Designing a minibinder against a GLPGLI family protein from Bacteroidales

Target sequence: MKHFWYLICIIFPLHGAAQINIRIDYDNTSKEITLFLKNETNRVFKFIPIEGTVYEYVSSISFLYKDKHDNILCSRERLIYDDQYHQLIRKGQFLAPYEENIYVHKLTRWCQNDNIHVVDISVKIDARIIAKKENGKIVKDEEKEYKTEFKKSILWE

Starting binder sequence: SRRETVKEMVEDYAAYLKFEDEELNKKVNAAIKKALDEHPIKESKAQEAFDKVIDAAKPEVKKLIAEHEAQ

A model of the two together, with the target as the first chain:
Amino acid sequence: MKHFWYLICIIFPLHGAAQINIRIDYDNTSKEITLFLKNETNRVFKFIPIEGTVYEYVSSISFLYKDKHDNILCSRERLIYDDQYHQLIRKGQFLAPYEENIYVHKLTRWCQNDNIHVVDISVKIDARIIAKKENGKIVKDEEKEYKTEFKKSILWE
Amino acid sequence: SRRETVKEMVEDYAAYLKFEDEELNKKVNAAIKKALDEHPIKESKAQEAFDKVIDAAKPEVKKLIAEHEAQ
Repeated sequence: MKHFWYLICIIFPLHGAAQINIRIDYDNTSKEITLFLKNETNRVFKFIPIEGTVYEYVSSISFLYKDKHDNILCSRERLIYDDQYHQLIRKGQFLAPYEENIYVHKLTRWCQNDNIHVVDISVKIDARIIAKKENGKIVKDEEKEYKTEFKKSILWE
Repeated sequence: SRRETVKEMVEDYAAYLKFEDEELNKKVNAAIKKALDEHPIKESKAQEAFDKVIDAAKPEVKKLIAEHEAQ
């Protein structure tokens, strides 16, 4: 019976893989990272908070620049998406069923230091599930919180 | 369908723009709905289509808000 438990645990990778799959690719030549958010579900996700409204949640990406001795050179946290729109009408950010959103961040923007060796990257998702797609139709659900975290370190060469 | 997903995204977004003045809400929601109805969904991603719908609605929504604040 323990072997069936392990089979259940293997099926449980849906839990471990999370509903939103997070992947980061790093290009050392351009010093750019590409953040991929893949919706592995039939659900519609919402990421953007609206100030002074019903929801206050923020999905973010953090960069911690360190030298060879593990000393912190720079630290920066920002939204995973561009929200340079006006305060009155912010552009909503959603992730549709089985679709992938792509965000590019240039790492040289927030730290210019010859001693950079490693950048520790932390992605925090704080989103809301607002609907699901069943049999080609959108069915509204009660909004549910969805939080997940992803960490990756890259070598600055 | 992608139109159904984009419609849900637009309707959810419009609910967040809720203003205290109910007549303003109706006018803003109508402007956003009109932009959605007039937009052919040809984009390969729902977020891209959503962005274009909201961008198309923005000038009228800003006008409606400015007119309301001038009262």

All structures are computed, and every outcome comes from comparing predicted interfaces rather than from measurement.

Round 1. What do D51M and V61E do in binder helix 3, where Asp51 grazes target Lys91 and Gly92, and Val61 rests on target Ile89?

Result: A large predicted loss, with no reliable placement of the binder. A charge against nonpolar Ile89 may be costly, though either substitution could be responsible.

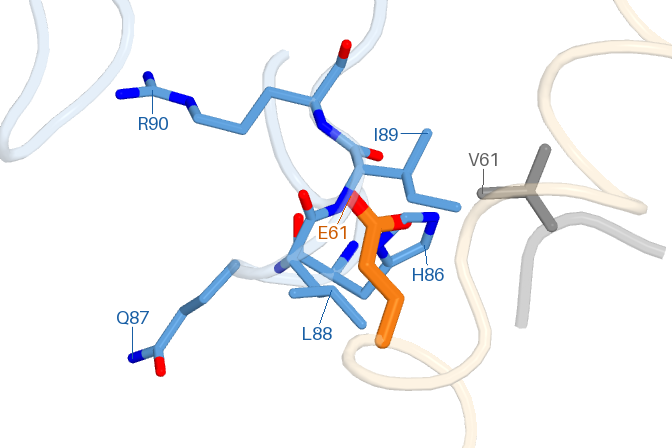
V61E overlaid on the parent pose near target Leu88 and Ile89, with the old side chain gray, the new one orange and target residues blue. These views use one predicted model apiece and draw its polar contacts as dashes; the description keeps to bonds found in a majority of the models.

Round 2. Tyr13, in binder helix 1, hydrogen-bonds to the backbone of target Arg90 and lies against Arg90 and Gly92. The backbone of Ala46, in helix 3, bonds to target Glu99. How do Y13D and A46R fare?

Result: The calculation strongly disfavors them and finds no convincing complex. Aspartate probably cannot match tyrosine's reach, and arginine may crowd its site.

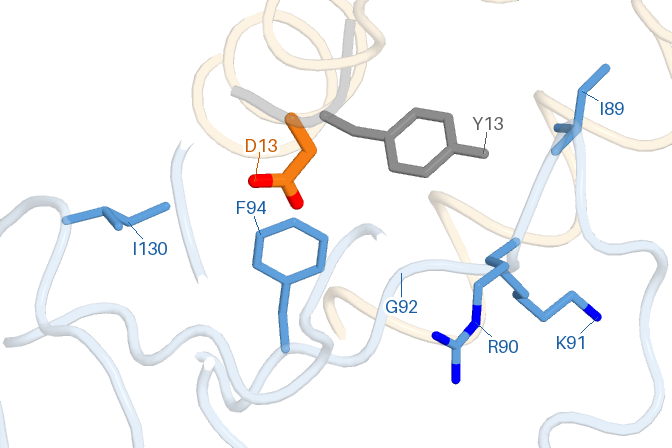
Y13D overlaid on the parent pose near target Arg90, Gly92 and Phe94.

Round 3. What about Y13E and A46K, at the same contacts with target Arg90 and Glu99?

Result: The predicted loss is again large, and the binding mode uncertain. As before, an aromatic ring is removed and a small residue enlarged, so the likely causes cannot be separated.

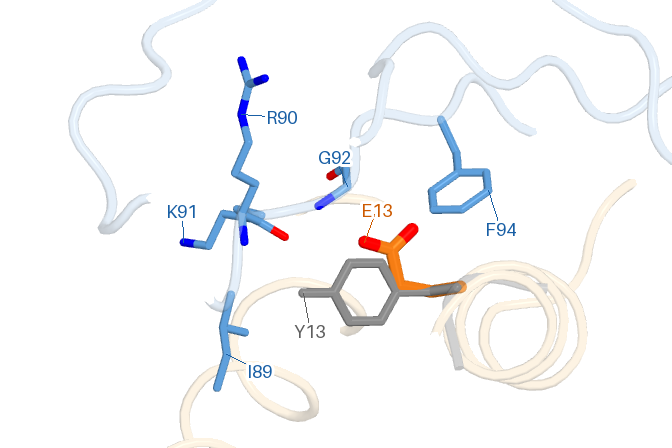
Y13E overlaid on the parent pose near target Arg90, Lys91 and Gly92.

Round 4. Lys62, in binder helix 3, only brushes target Ile89. What follows from K62N?

Result: A predicted gain, and K62N enters the parent sequence. Asn62 makes no consistent contact with the target, so the contacts leave the gain unexplained.

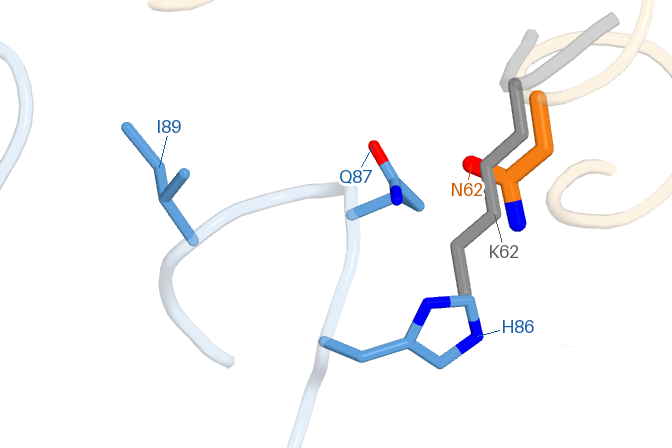
K62N beside target His86, Gln87 and Ile89.

Round 5. In binder helix 3, Asp51 skims target Lys91 and Gly92, while Lys58 currently has no regular partner. What is the effect of D51R with K58M?

Result: The pair is heavily disfavored by the calculation, which cannot place the binder with confidence. Repulsion between Arg51 and target Lys91 is one possibility.

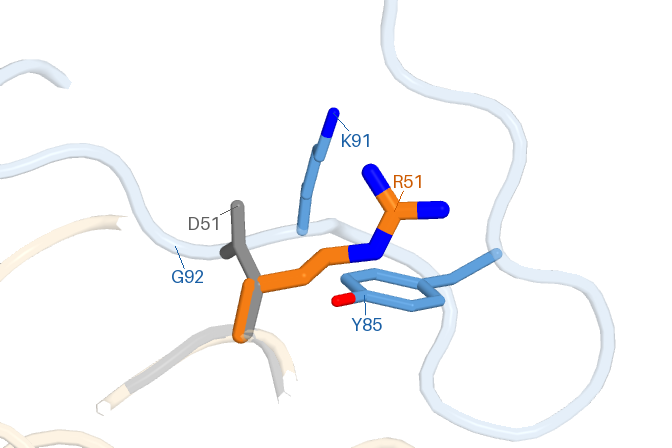
D51R overlaid on the parent pose near target Tyr85, Lys91 and Gly92.

Round 6. Binder Tyr13 still meets target Arg90 and Gly92, while Asn62 has no lasting contact. How do Y13I and N62L compare?

Result: They bring a large predicted loss and no dependable complex. Isoleucine lacks both the flat ring and the hydroxyl, making Y13I the likelier, though unproven, cause.

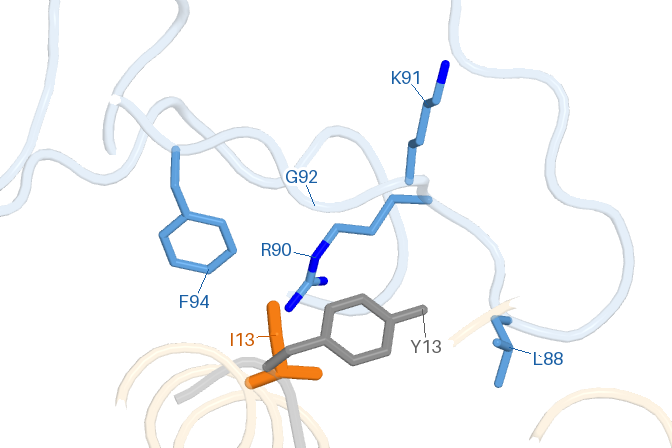
Y13I overlaid on the parent pose near target Arg90, Gly92 and Phe94.

Round 7. Phe50, in binder helix 3, lies against target Gly92 and Phe94. What does F50I do?

Result: This substitution alone is strongly disfavored by the calculation, leaving the binder's position unsettled. Glycine exposes its backbone to a flat ring, and branched isoleucine probably cannot cover that surface while also meeting Phe94.

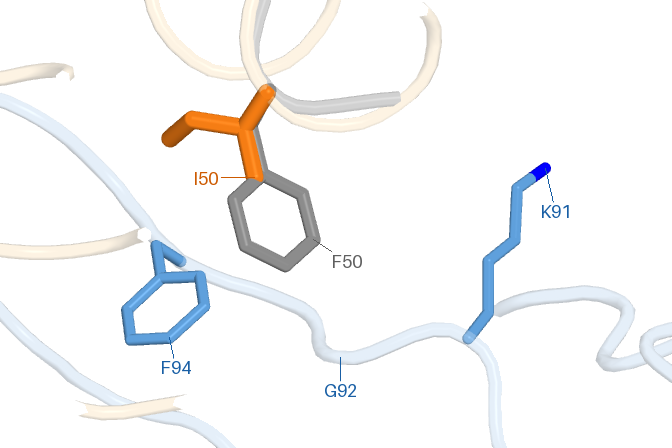
F50I overlaid on the parent pose near target Gly92 and Phe94.

Round 8. Glu8, in binder helix 1, lies along target Ala131, Ile138 and Lys140, forming a salt bridge with the lysine. Binder loop residue Leu17 has no stable contact. What happens with E8D and L17V?

Result: A predicted loss. Asp8 keeps the salt bridge but packs against Ile138 alone, while Val17 grazes target Ile50 and Ile89. Reduced packing by the shorter aspartate is a plausible cause.

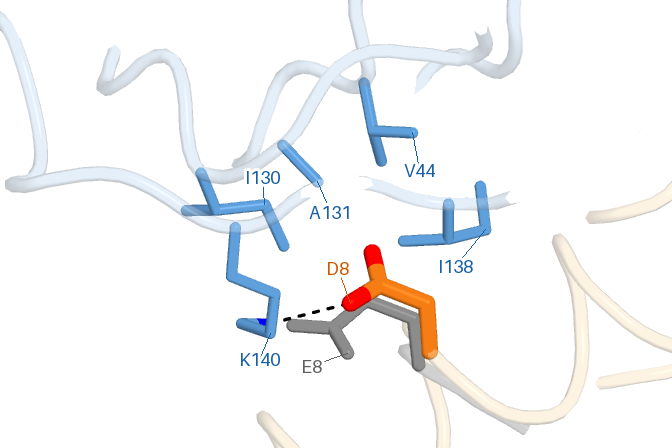
E8D beside target Ala131, Ile138 and Lys140.

Round 9. Met9, in binder helix 1, rests on target Phe94, and binder loop residue Ser44 lightly touches target Glu99. How do M9V and S44R fare?

Result: The predicted loss is large, and no clear binding mode emerges. Valine may fall short of Phe94 and suits helices less well, though Arg44 could also contribute.

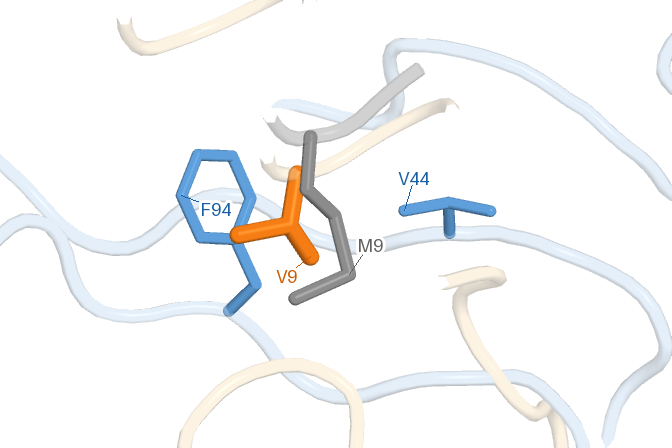
M9V overlaid on the parent pose near target Val44 and Phe94.

Round 10. Glu4, in binder helix 1, skims target Gly136, Lys137 and Ile138. Gln47, in helix 3, hydrogen-bonds to the backbones of target Gly92 and Phe94 and leans on Gln93. What comes of E4W with Q47I?

Result: The calculation strongly disfavors them and yields no trustworthy arrangement. Isoleucine's side chain cannot form glutamine's hydrogen bonds, a likely cost, but tryptophan's bulk may matter too.

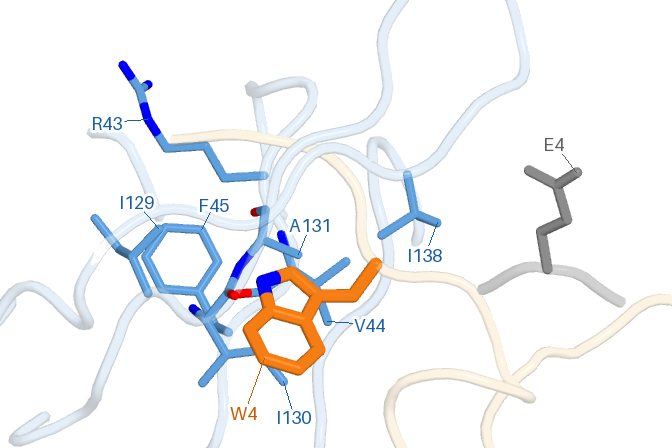
E4W overlaid on the parent pose near target Val44, Ala131 and Ile138.

Round 11. Tyr16, in binder helix 1, sits against target Pro49. What does Y16L change?

Result: It gives a predicted loss. Leu16 has no persistent target contact, suggesting that the aromatic ring's packing against proline is useful.

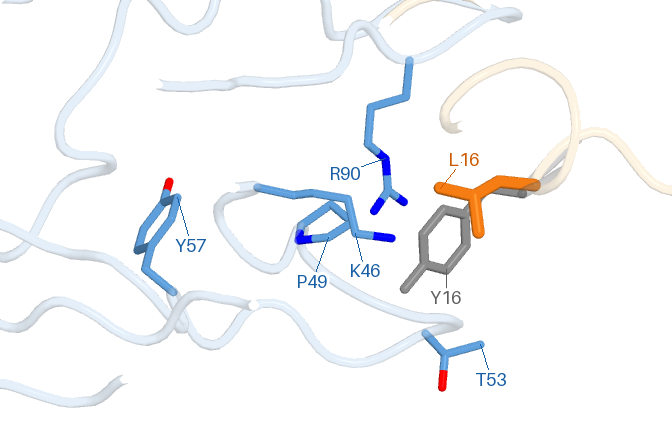
Y16L beside target Lys46 and Pro49.

Round 12. In binder helix 1, Glu11 brushes target Lys140. Its neighbor Asp12 forms a salt bridge with target Lys46, touches Phe94 and Ile130, and sits near the like-charged Glu143. What is the effect of E11W and D12R?

Result: A large predicted loss, without a reliable complex. Arginine might suit Glu143, but it probably turns attraction to Lys46 into repulsion. The part played by Trp11 is unknown.

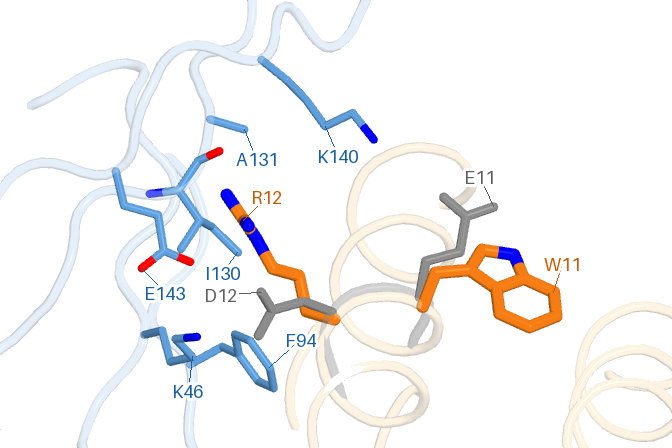
D12R and E11W overlaid on the parent pose near target Lys46, Lys140 and Glu143.

Round 13. Binder Ala46 bonds through its backbone to target Glu99. What does A46R do alone?

Result: It is strongly disfavored by the calculation, with the binder's placement in doubt. Arginine has the same backbone, so its bulk or charge presumably disturbs this close approach. It could also account for round 2 without any contribution from Y13D.

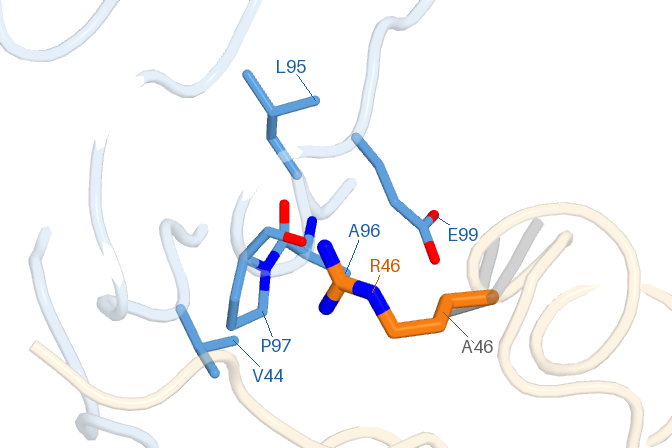
A46R overlaid on the parent pose near target Ala96, Pro97 and Glu99.

Round 14. Binder Glu8 lies on target Ala131 and Ile138 and pairs with Lys140, while binder loop residue Lys45 hydrogen-bonds to the backbone of target Glu100. How do E8L and K45N compare?

Result: The calculation favors them, and both join the parent sequence. Leu8 gives up the salt bridge but extends its packing to target Val44 and Ile130. Asn45 keeps the backbone bond and adds a hydrogen bond to target Asn101. Fuller coverage of a nonpolar patch, the new bond, or both may explain the gain.

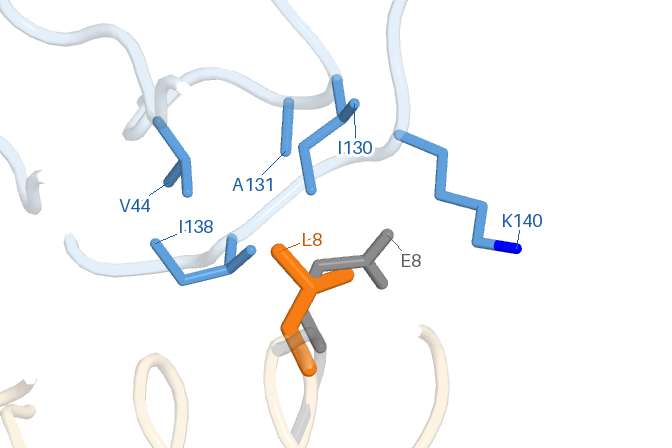
E8L beside target Val44, Ile130, Ala131, Ile138 and Lys140.

Round 15. In binder helix 3, Lys58 now grazes target Gln87 and Ile89, and Asn62 rests on target Leu88. What happens with K58L and N62K?

Result: A predicted gain, and both are carried forward, restoring the original Lys62. Leu58 settles against target Tyr85 and Ile89, while Lys62 has no regular partner. Leucine's nonpolar packing is the likelier source, since round 4 favored asparagine over lysine at position 62, but K58L is not tested alone.

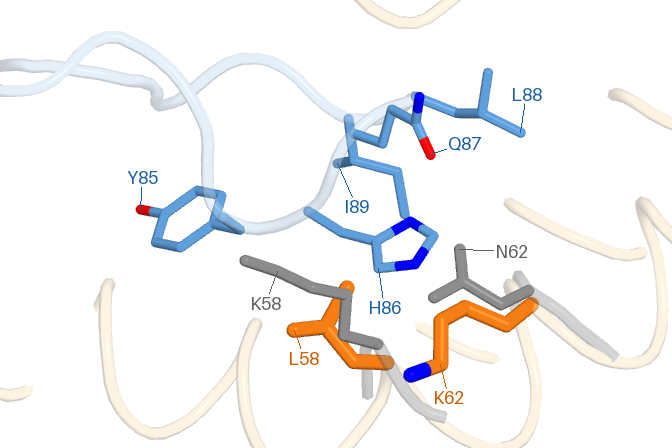
K58L and N62K beside target Tyr85, Leu88 and Ile89.

Round 16. Binder Tyr13 bonds to the backbone of target Arg90 and covers Gly92 and Phe94, whose backbones bond to binder Gln47. What follows from Y13F with Q47E?

Result: The predicted loss is large, with no well-defined complex. Both substitutions preserve shape but remove hydrogen-bond donors, suggesting that the target backbone needs at least one of these partners.

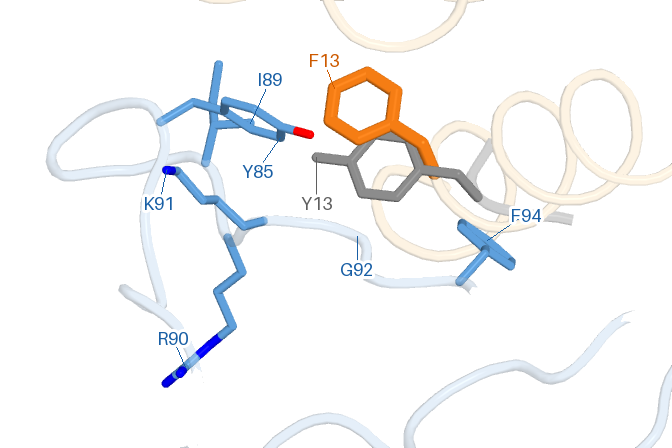
Y13F overlaid on the parent pose near target Arg90, Gly92 and Phe94.

Round 17. Lys7, in binder helix 1, has no sustained target contact. What does K7E do?

Result: The prediction is essentially unchanged, and the parent sequence keeps Lys7. Glu7 also stays clear of the target, which probably explains why reversing the charge matters little.

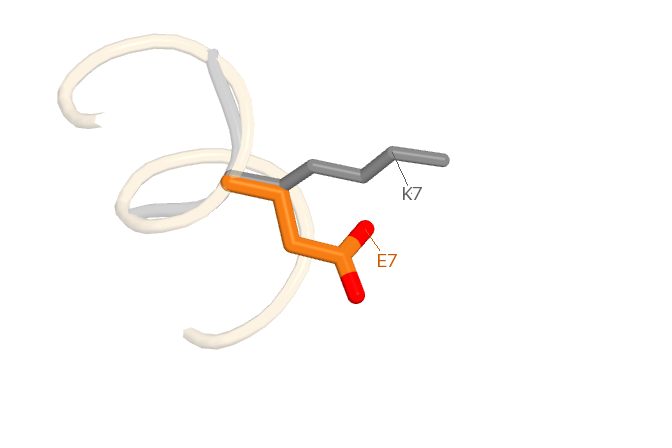
K7E, with no target residue near enough to draw.

The best design carries E8L, K45N and K58L, a large predicted gain over the start, and its interface is modelled with confidence. Its sequence is: SRRETVKLMVEDYAAYLKFEDEELNKKVNAAIKKALDEHPIKESNAQEAFDKVIDAALPEVKKLIAEHEAQ

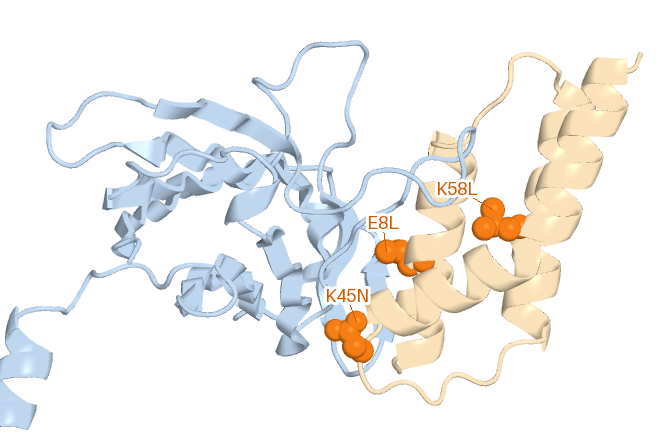
The final complex, with the target pale blue, the binder pale orange and side chains that differ from the start as orange spheres.

The predictions favor a binder that meets the target loop from Arg90 to Phe94 with aromatic rings and hydrogen-bond donors, supplied by binder Phe50, Tyr13 and Gln47, with Met9 alongside. They also favor a small Ala46 beside target Glu99, aromatic Tyr16 on target Pro49, and acidic Asp12 facing target Lys46. Single substitutions support Phe50, Ala46 and Tyr16, while the others are inferred from paired changes and contacts.

Around that center, the favored design places nonpolar Leu8 on the target patch of Val44, Ile130, Ala131 and Ile138, Leu58 against target Tyr85 and Ile89, and polar Asn45 by target Glu100 and Asn101. The calculations argue against trading the rings at binder positions 16 and 50 for aliphatic side chains, or putting a long basic residue at 46. Less directly, they discourage removing the donors at 13 and 47, positive charge at 12 or 51, and negative charge at 61.